Designing a minibinder against a DUF2867 protein

The target is a DUF2867 domain-containing protein from Pseudomonadota, and the sequence used may be a single domain of it. Its site is mostly helical, with aromatic and aliphatic side chains alongside several basic and polar ones.

Target sequence: MVDRHAGPRVVPVPVSSEVLTSFQRIDFADAYEAPCCQADIGVEEAYWAVFGAEPTWVQWLMRVRGLIAVRLGLAHPFNSPRMLSGGIPLFQPGLRVGPFTVQSVSATELIVGDDDKHLNFRISCLKTPRDGQAFITLSTVVQIHNRLGHVYMFIVKPFHRFIAPFMVRRAMIQGRL

Starting binder, 63 residues: SLEELDRRLYQIMLYLLYKYVENAIKEGKSEEEIEEAKDEVEEFKEFYAYMRAQGYSLLYFPF

In silico complex, binder last:
Amino acid sequence: MVDRHAGPRVVPVPVSSEVLTSFQRIDFADAYEAPCCQADIGVEEAYWAVFGAEPTWVQWLMRVRGLIAVRLGLAHPFNSPRMLSGGIPLFQPGLRVGPFTVQSVSATELIVGDDDKHLNFRISCLKTPRDGQAFITLSTVVQIHNRLGHVYMFIVKPFHRFIAPFMVRRAMIQGRL
Amino acid sequence: SLEELDRRLYQIMLYLLYKYVENAIKEGKSEEEIEEAKDEVEEFKEFYAYMRAQGYSLLYFPF
């Protein structure tokens, strides 16, 4: 029995995740693990369940973060993703989905992220079976290059501390995970 | 004071969310869309309460 109101569990980045090989030095990492209602959920569907249906007030906060990123020279172009039947974007290496570039996709793991002169980052959506149930772990790893990268991470940390786990919890409660 | 600033930011966010619900009604949105807008107000209240219980405030976010 899973308490869907408790939200995701804070975990170390799974040792099985390919995201751990993204950078020689990882300056920041976090991970959130959640059970899924559907054992056969795809990693693309799980990723979109968390990030694809943002509440209005979250969108307002993300817009503020985006404006600050632009002023720091860290702008990431936003593209409307090519939609597949059923409303899930097309995830292919090199394509942008929302603010991030798809780096790799497999049956068990989707990795998105970008590199720039201030920092490199990756976000992983990893599906693992456990006790007959599918679990999704959303991991973030960052390599920071300079002082502006550290400033940006300070700006982004509130969003990782509170918004990311909130969005996972919201997807769990709504049955989309 | 910092507590007063946080309280003002919270009230501003609530005001904007209530206006969002009001506009949805004025624009003749479906009952489902209006209910979703109302749910966002309650979600934000729950989020804020959770953050405050952890010892944080809206001042943790950049403005």

One stretch of the target site includes P55, T56, W57, W60 and L61, and another includes P158, F159, R161, F162, I163, F166 and R170. Every structure and binding effect here is computed rather than measured.

Each variant makes its swaps in the template, meaning the best design so far, and is compared with it. The starting binder is the first template.

1. How would binding shift if the binder took on Y56F and Y60T? Prediction: It would likely weaken. In the binder's loop, F56 rests against target F162 as the tyrosine does. In helix 3, however, Y60 lies against target P158, R161 and F162, while threonine only grazes P158. Losing that ring is the likelier cost, even though binder F61 gains contact with F162. The template stays.

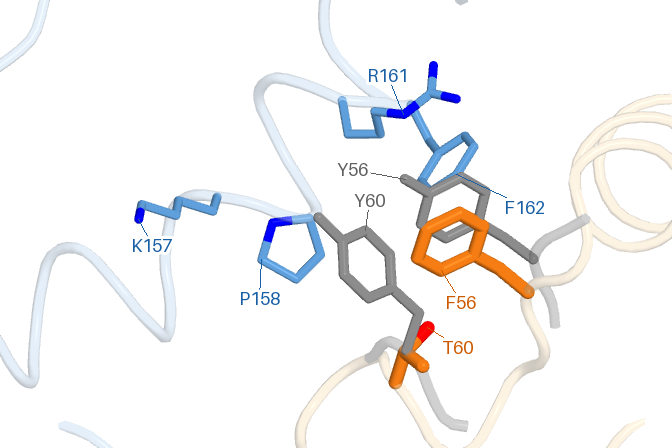
Binder swaps Y60T and Y56F beside target K157, P158, R161 and F162, with old side chains gray, new ones orange and target residues blue. Here and below, any dashes link polar atoms that lie close in one sampled model; only those that persist from model to model count as bonds in the text.

2. True or false: the L16E, E46K variant binds less tightly than the template. Prediction: True, much less tightly. Binder position 16, in helix 1, still meets target W60, but a charged glutamate probably suits that ring poorly. In helix 2, position 46 trades a faint touch on target R169 for one on F162. The pose shifts: binder E40 and E43 gain target W57, while binder Y20 loses target T56 and binder F47 loses target F166. Neither swap is kept.

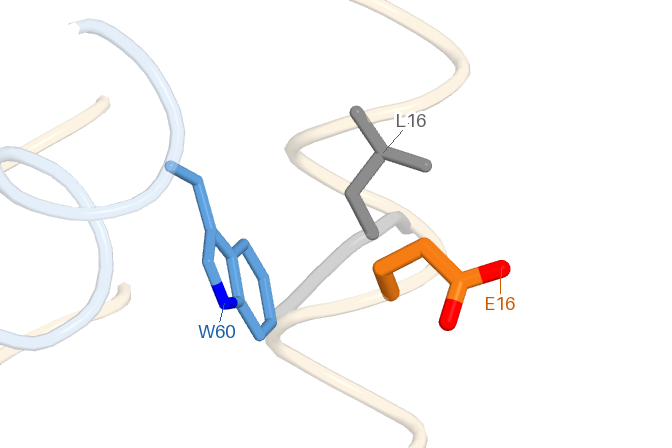
Binder swap L16E beside target W60.

3. Is this a worse binder than the template after L17V and E43R? Prediction: Yes, far worse. In the template, L17 in helix 1 nestles against target W57 and W60, and E43 in helix 2 forms a salt bridge with target R170. The variant cannot be placed reliably, so its contacts are unknown. Arginine may repel R170, and valine may be too short for the tryptophans. Both swaps are dropped.

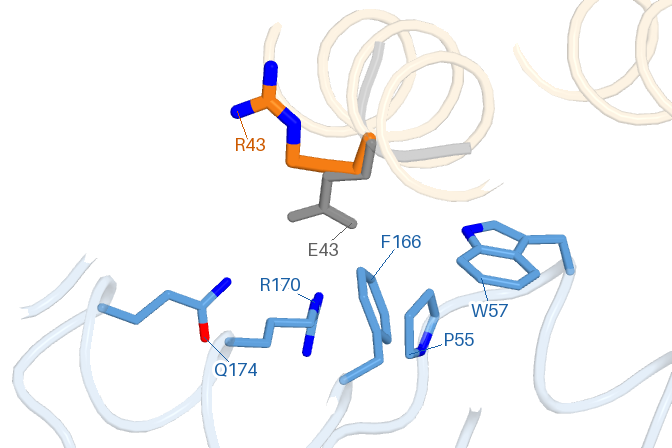
Binder swap E43R, laid onto the template's pose, near target W57, F166 and R170.

4. How would Y50N and P62L change the binder's engagement with the target? Prediction: They strengthen it. Position 50, in helix 2, gives up its contact with target F162. In helix 3, P62 sits against target I68 and F159, whereas leucine only brushes V64 and I68. Binder M13 gains target L61, and binder Y20 loses its hold on target T56. These contacts, mostly losses, do not explain the gain. This variant becomes the template.

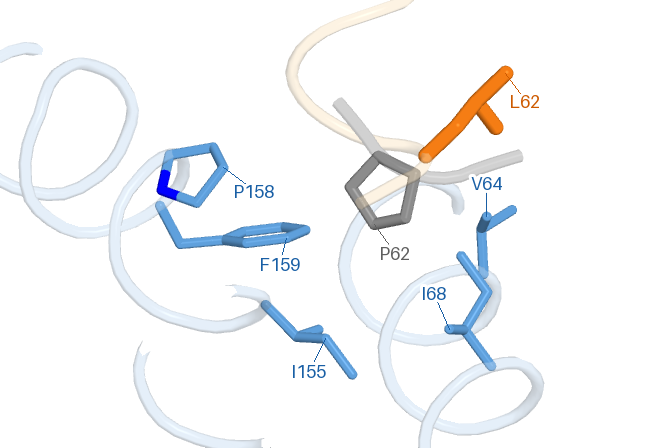
Binder swap P62L near target V64, I68 and F159.

5. Give a verdict on M13W with F63Y: tighter, looser, or the same binding? Prediction: Much looser. In helix 1, M13 meets target L61, and tryptophan reaches W57 and W60 as well. The binder's last residue goes from skimming target F154 and I155 to skimming only I155, and binder Y20 regains its hydrogen bond to target T56. The added contacts do not account for the decline, though the bulky tryptophan may fit awkwardly. The template is unchanged.

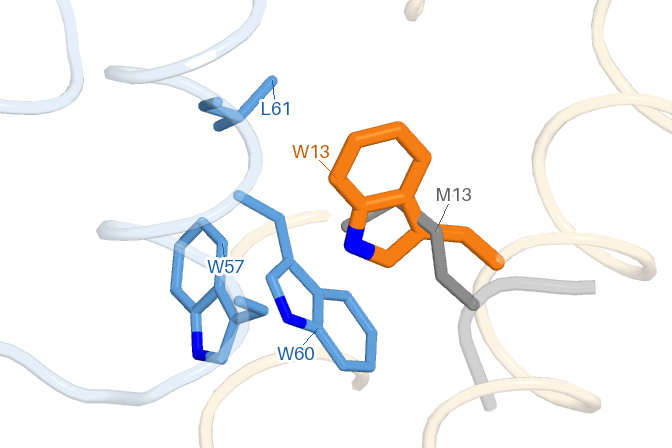
Binder swap M13W beside target W57, W60 and L61.

6. Is binding enhanced by the E46K, M51A variant? Prediction: No, greatly diminished. Both swaps lie in helix 2. M51 presses against target F162, which alanine scarcely reaches, and position 46 loses its light touch on target R169. Binder Q54 also loses its hydrogen bond to target R161, and binder Y60 leaves R161 and F162. Methionine may support this whole cluster, but its effect is not isolated. Neither swap carries forward.

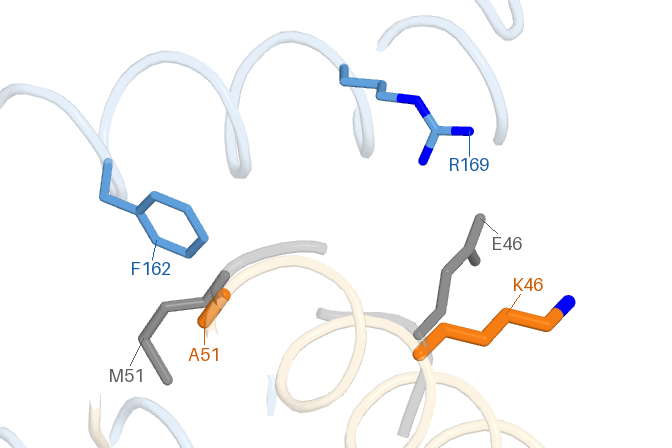
Binder swaps M51A and E46K with target F162 and R169.

7. How would binding shift with L16E and Q54H? Prediction: It would likely weaken. In helix 2, H54 keeps the glutamine's hydrogen bond to target R161 and adds contact with F162, but binder Y60 loses both of those partners and gains target F154. Binder E16, like the leucine, meets target W60. Either the charge beside that ring or the altered seating of Y60 could be responsible. The template stands.

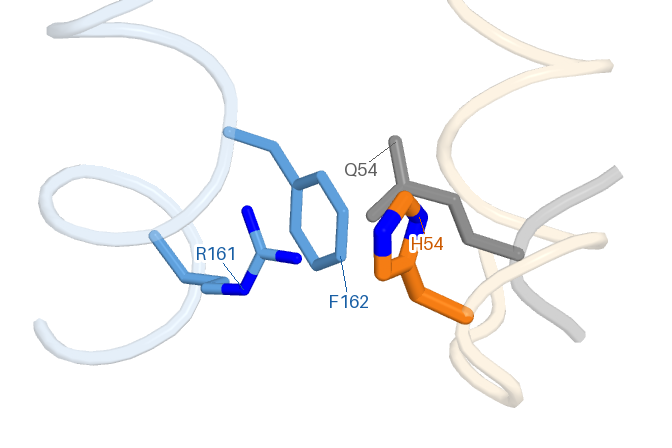
Binder swap Q54H beside target R161 and F162.

8. True or false: the E43D, F63Y variant binds less tightly than the template. Prediction: True, it binds less tightly. Binder D43 retains the salt bridge to target R170 and adds contact with F166. Binder Y63 settles against target F154, which the phenylalanine only grazes. The contacts offer no clear cause, although the shorter aspartate might make the bridge with poorer geometry. Both swaps are set aside.

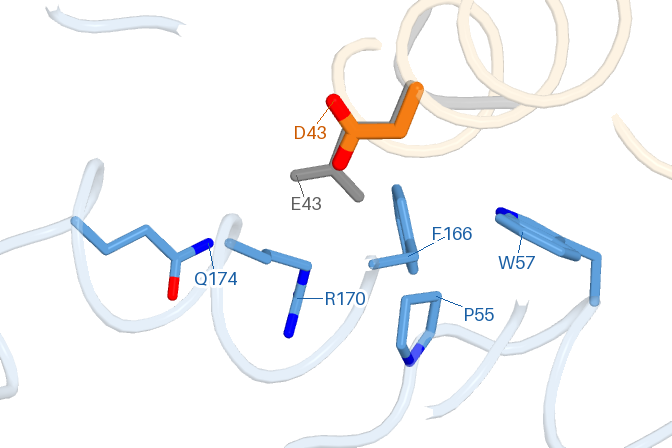
Binder swap E43D near target F166, R170 and Q174.

9. Is this a worse binder than the template after E40A and E46Q? Prediction: Yes, it binds worse. E40, in helix 2, lies against target P55 and T56 and hydrogen-bonds to both the backbone and side chain of T56. Alanine replaces all this with a backbone hydrogen bond to target W57. That probably matters more than binder position 46 losing its faint contact with target R169. The template stays.

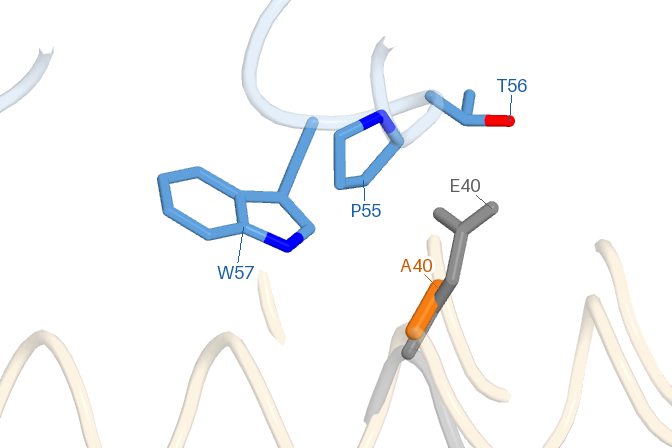
Binder swap E40A beside target P55, T56 and W57.

10. How would E35Q and E36K change the binder's engagement with the target? Prediction: They strengthen it. Neither helix 2 position has a lasting contact with the target before or after, so contacts cannot explain the result. Both sit in a glutamate-rich stretch, where removing negative charge might ease repulsion within the binder and steady the helix. Both swaps join the template.

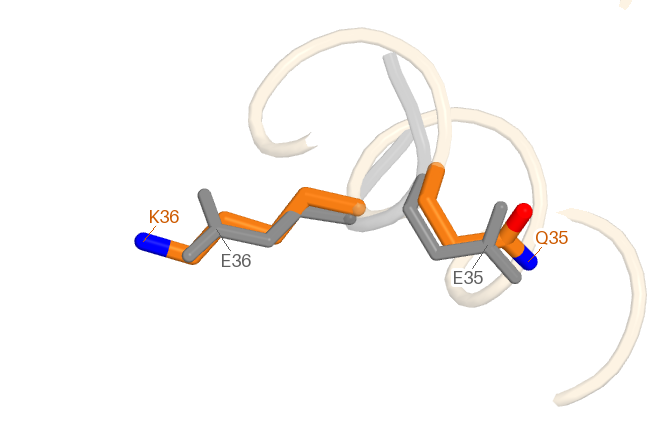
Binder swaps E35Q and E36K, with no target residue close enough to draw.

11. Give a verdict on Y56M with Y60Q: tighter, looser, or the same? Prediction: Looser. Binder M56 extends the tyrosine's contact with target F162 to P158 and F159. Binder Q60 meets only F159, giving up P158, R161 and F162. Among other changes, binder Q54 loses its hydrogen bond to R161, and binder F61 trades P158 for target M62. As with Y60T, the missing ring at position 60 is a plausible cause. Neither swap is kept.

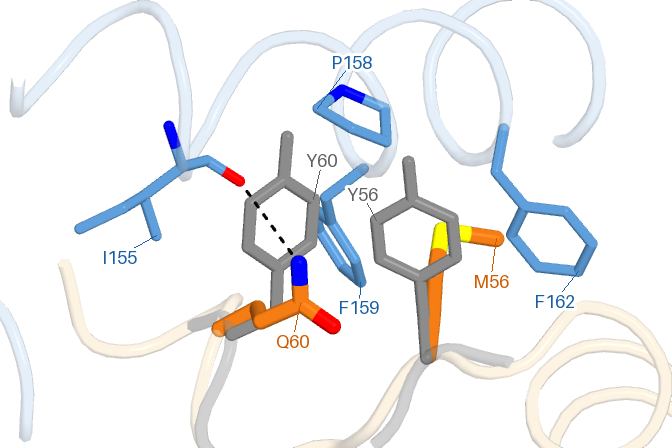
Binder swaps Y60Q and Y56M, with the template laid onto the new pose, near target P158, F159 and F162.

12. Is binding enhanced by the L16E, F61E variant? Prediction: No, sharply diminished. F61, in helix 3, sits among target L61, P158, F159 and I163. Glutamate keeps P158 and I163 and makes a backbone hydrogen bond to target R65, while binder position 16 stays against target W60. Both swaps put charge on nonpolar surface, a likely penalty despite new contacts from binder L62 and F63. The template is unchanged.

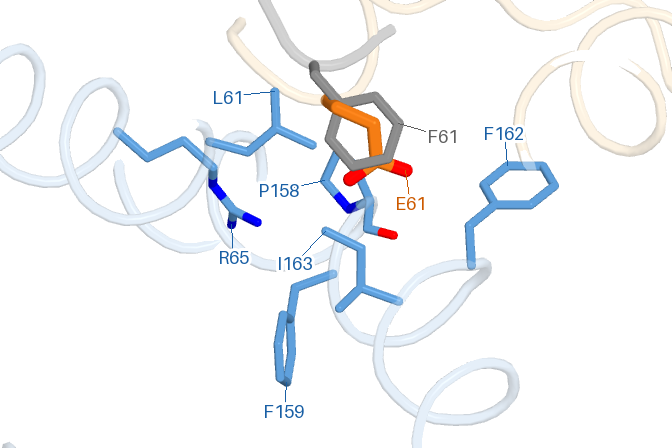
Binder swap F61E among target L61, R65, P158, F159 and I163.

13. How would binding shift if the binder took on F44M and F61V? Prediction: It would likely weaken a great deal. In helix 2, M44 meets target W57 as the phenylalanine does. Binder V61 retains target I163 but loses L61, P158 and F159. Gains elsewhere, including a hydrogen bond from binder E43 to target Q174, do not compensate. Position 61 seems to need size as well as hydrophobicity, though F44M may contribute. Both swaps are dropped.

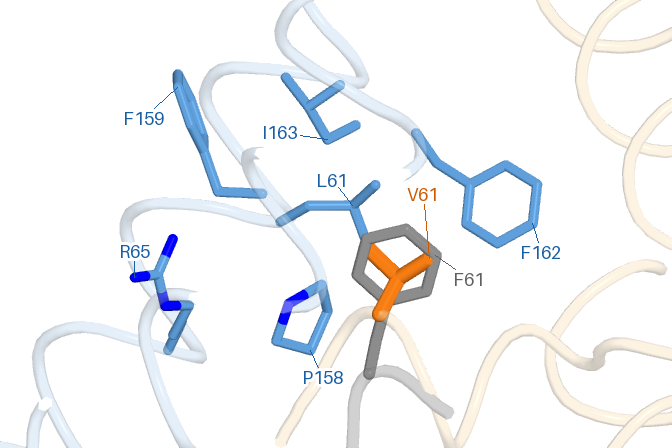
Binder swap F61V among target L61, P158, F159 and I163.

14. True or false: the E40R, E46Y variant binds less tightly than the template. Prediction: True, by a wide margin. Binder R40 still touches target P55 but loses the glutamate's hydrogen bonds to T56 and brings positive charge close to target R170. Binder Y46 makes fuller contact with target R169 than glutamate does. Repulsion on top of lost hydrogen bonds probably outweighs that gain. The template stands.

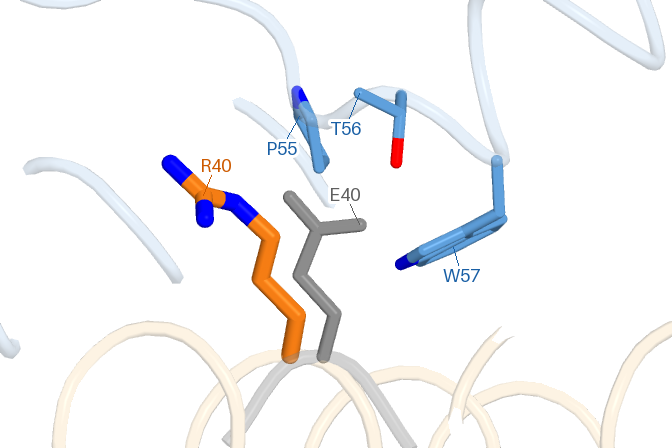
Binder swap E40R beside target P55, T56 and W57.

15. Is this a worse binder than the template after E43D and Y60M? Prediction: Yes, far worse. Binder D43 again preserves the salt bridge to target R170 and meets F166. Binder M60 holds target P158 but lacks the tyrosine's contacts with R161 and F162, and binder F61 loses target F159. A flexible chain appears to be a poor substitute for the ring, although the shorter acid may share the blame. Neither swap carries forward.

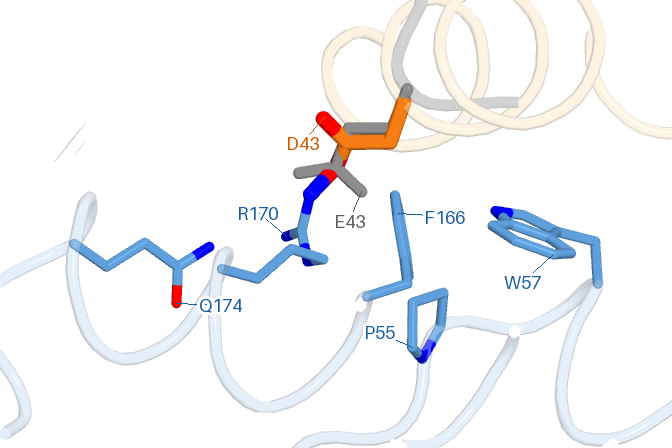
Binder swap E43D with target W57, F166 and R170.

16. How would E43Y and F44M change the binder's engagement with the target? Prediction: They weaken it severely. In the template, E43 pairs with target R170 and F44 leans on target W57. No dependable bound arrangement emerges for the variant, so new contacts cannot be assigned. Removing a charge pair and the neighboring aromatic contact together may unseat helix 2. The template stays.

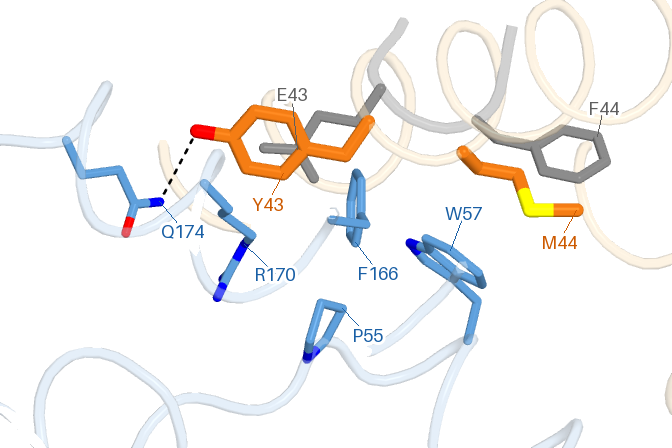
Binder swaps E43Y and F44M near target W57, F166 and R170.

17. Give a verdict on Y20I with E27N: tighter, looser, or the same binding? Prediction: Tighter. Both swaps are in helix 1. Y20 touches target T56 and W60, whereas isoleucine rests on W60 alone, and position 27 has no persistent target contact in either form. A compact aliphatic side chain may suit the tryptophan better, or removing an acid may help the binder itself. This variant becomes the template.

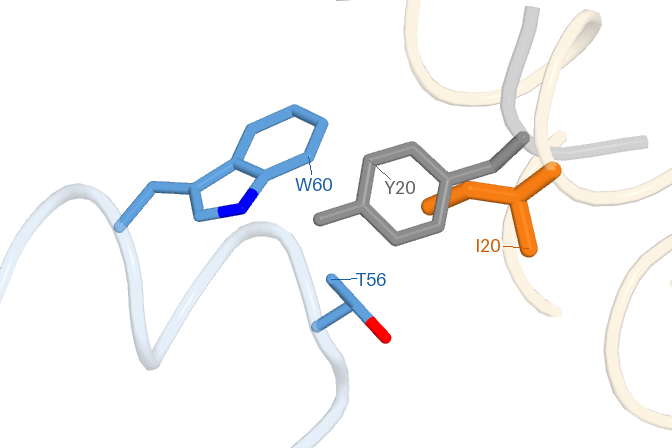
Binder swap Y20I beside target T56 and W60.

18. Is binding enhanced by the E43I, F44Y variant? Prediction: No, greatly diminished. Isoleucine cannot reproduce the salt bridge from binder E43 to target R170, and tyrosine adds a hydroxyl to the ring that meets target W57. The variant's placement is too uncertain to read contacts from. The same happens in the variants carrying E43R and E43Y, which points to the lost acid without isolating it. Neither swap is kept.

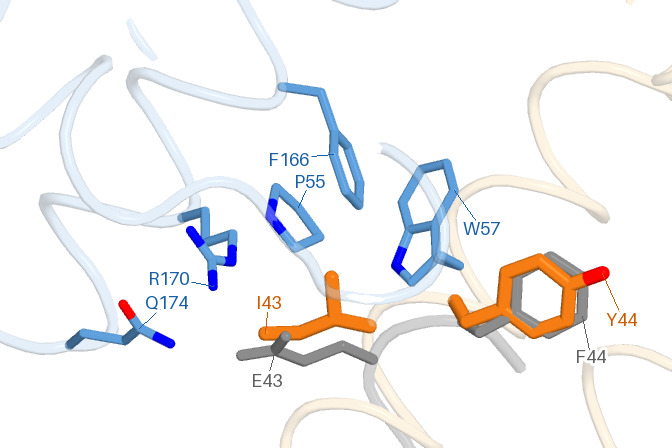
Binder swaps E43I and F44Y near target W57, F166 and R170.

The best design overall is variant 17, which carries Y20I, E27N, E35Q, E36K, Y50N and P62L. It is predicted to bind far better than the starting binder, and its interface is modelled with confidence.

Final sequence: SLEELDRRLYQIMLYLLYKIVENAIKNGKSEEEIQKAKDEVEEFKEFYANMRAQGYSLLYFLF

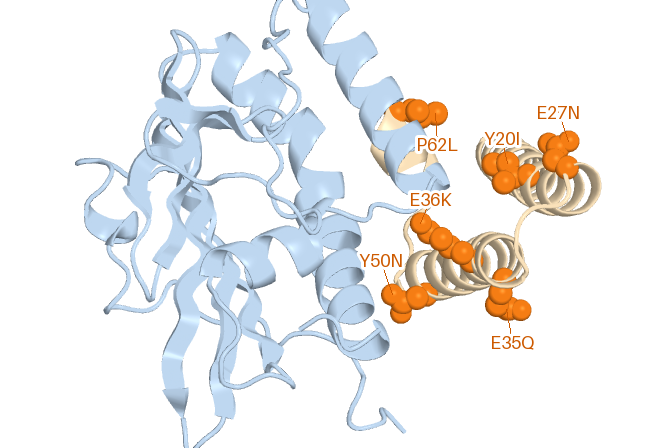
The whole final complex, with the target pale blue, the binder pale orange and side chains that differ from the start as orange spheres.

The predictions favor a broad nonpolar binder face with well-placed polar partners, though paired swaps leave each residue's share uncertain. In helix 1, M13, L16, L17 and I20 supply medium-sized hydrophobic side chains around target W60. Binder L17, F44 and F47 cover target W57, and F47, which is never swapped, also reaches target F162, I163 and F166. Binder M51 and Y56 sit against F162. In helix 3, large aromatic side chains are favored: Y60 across target P158, R161 and F162, and F61 among target L61, P158, F159 and I163.

The favored polar partners are binder E40 for hydrogen bonds to target T56, binder E43 for the salt bridge to target R170, and binder Q54 for a hydrogen bond to target R161. Reducing negative charge at binder positions away from the interface also accompanies predicted gains.

On the binder, the predictions argue against acids at 16 or 61, arginine at 40 or 43, and smaller side chains at 51, 60 or 61. They also disfavor variants with tryptophan at 13 or aspartate at 43, even though both add contacts. Above all, they favor keeping the glutamates at 40 and 43 and the rings at 60 and 61.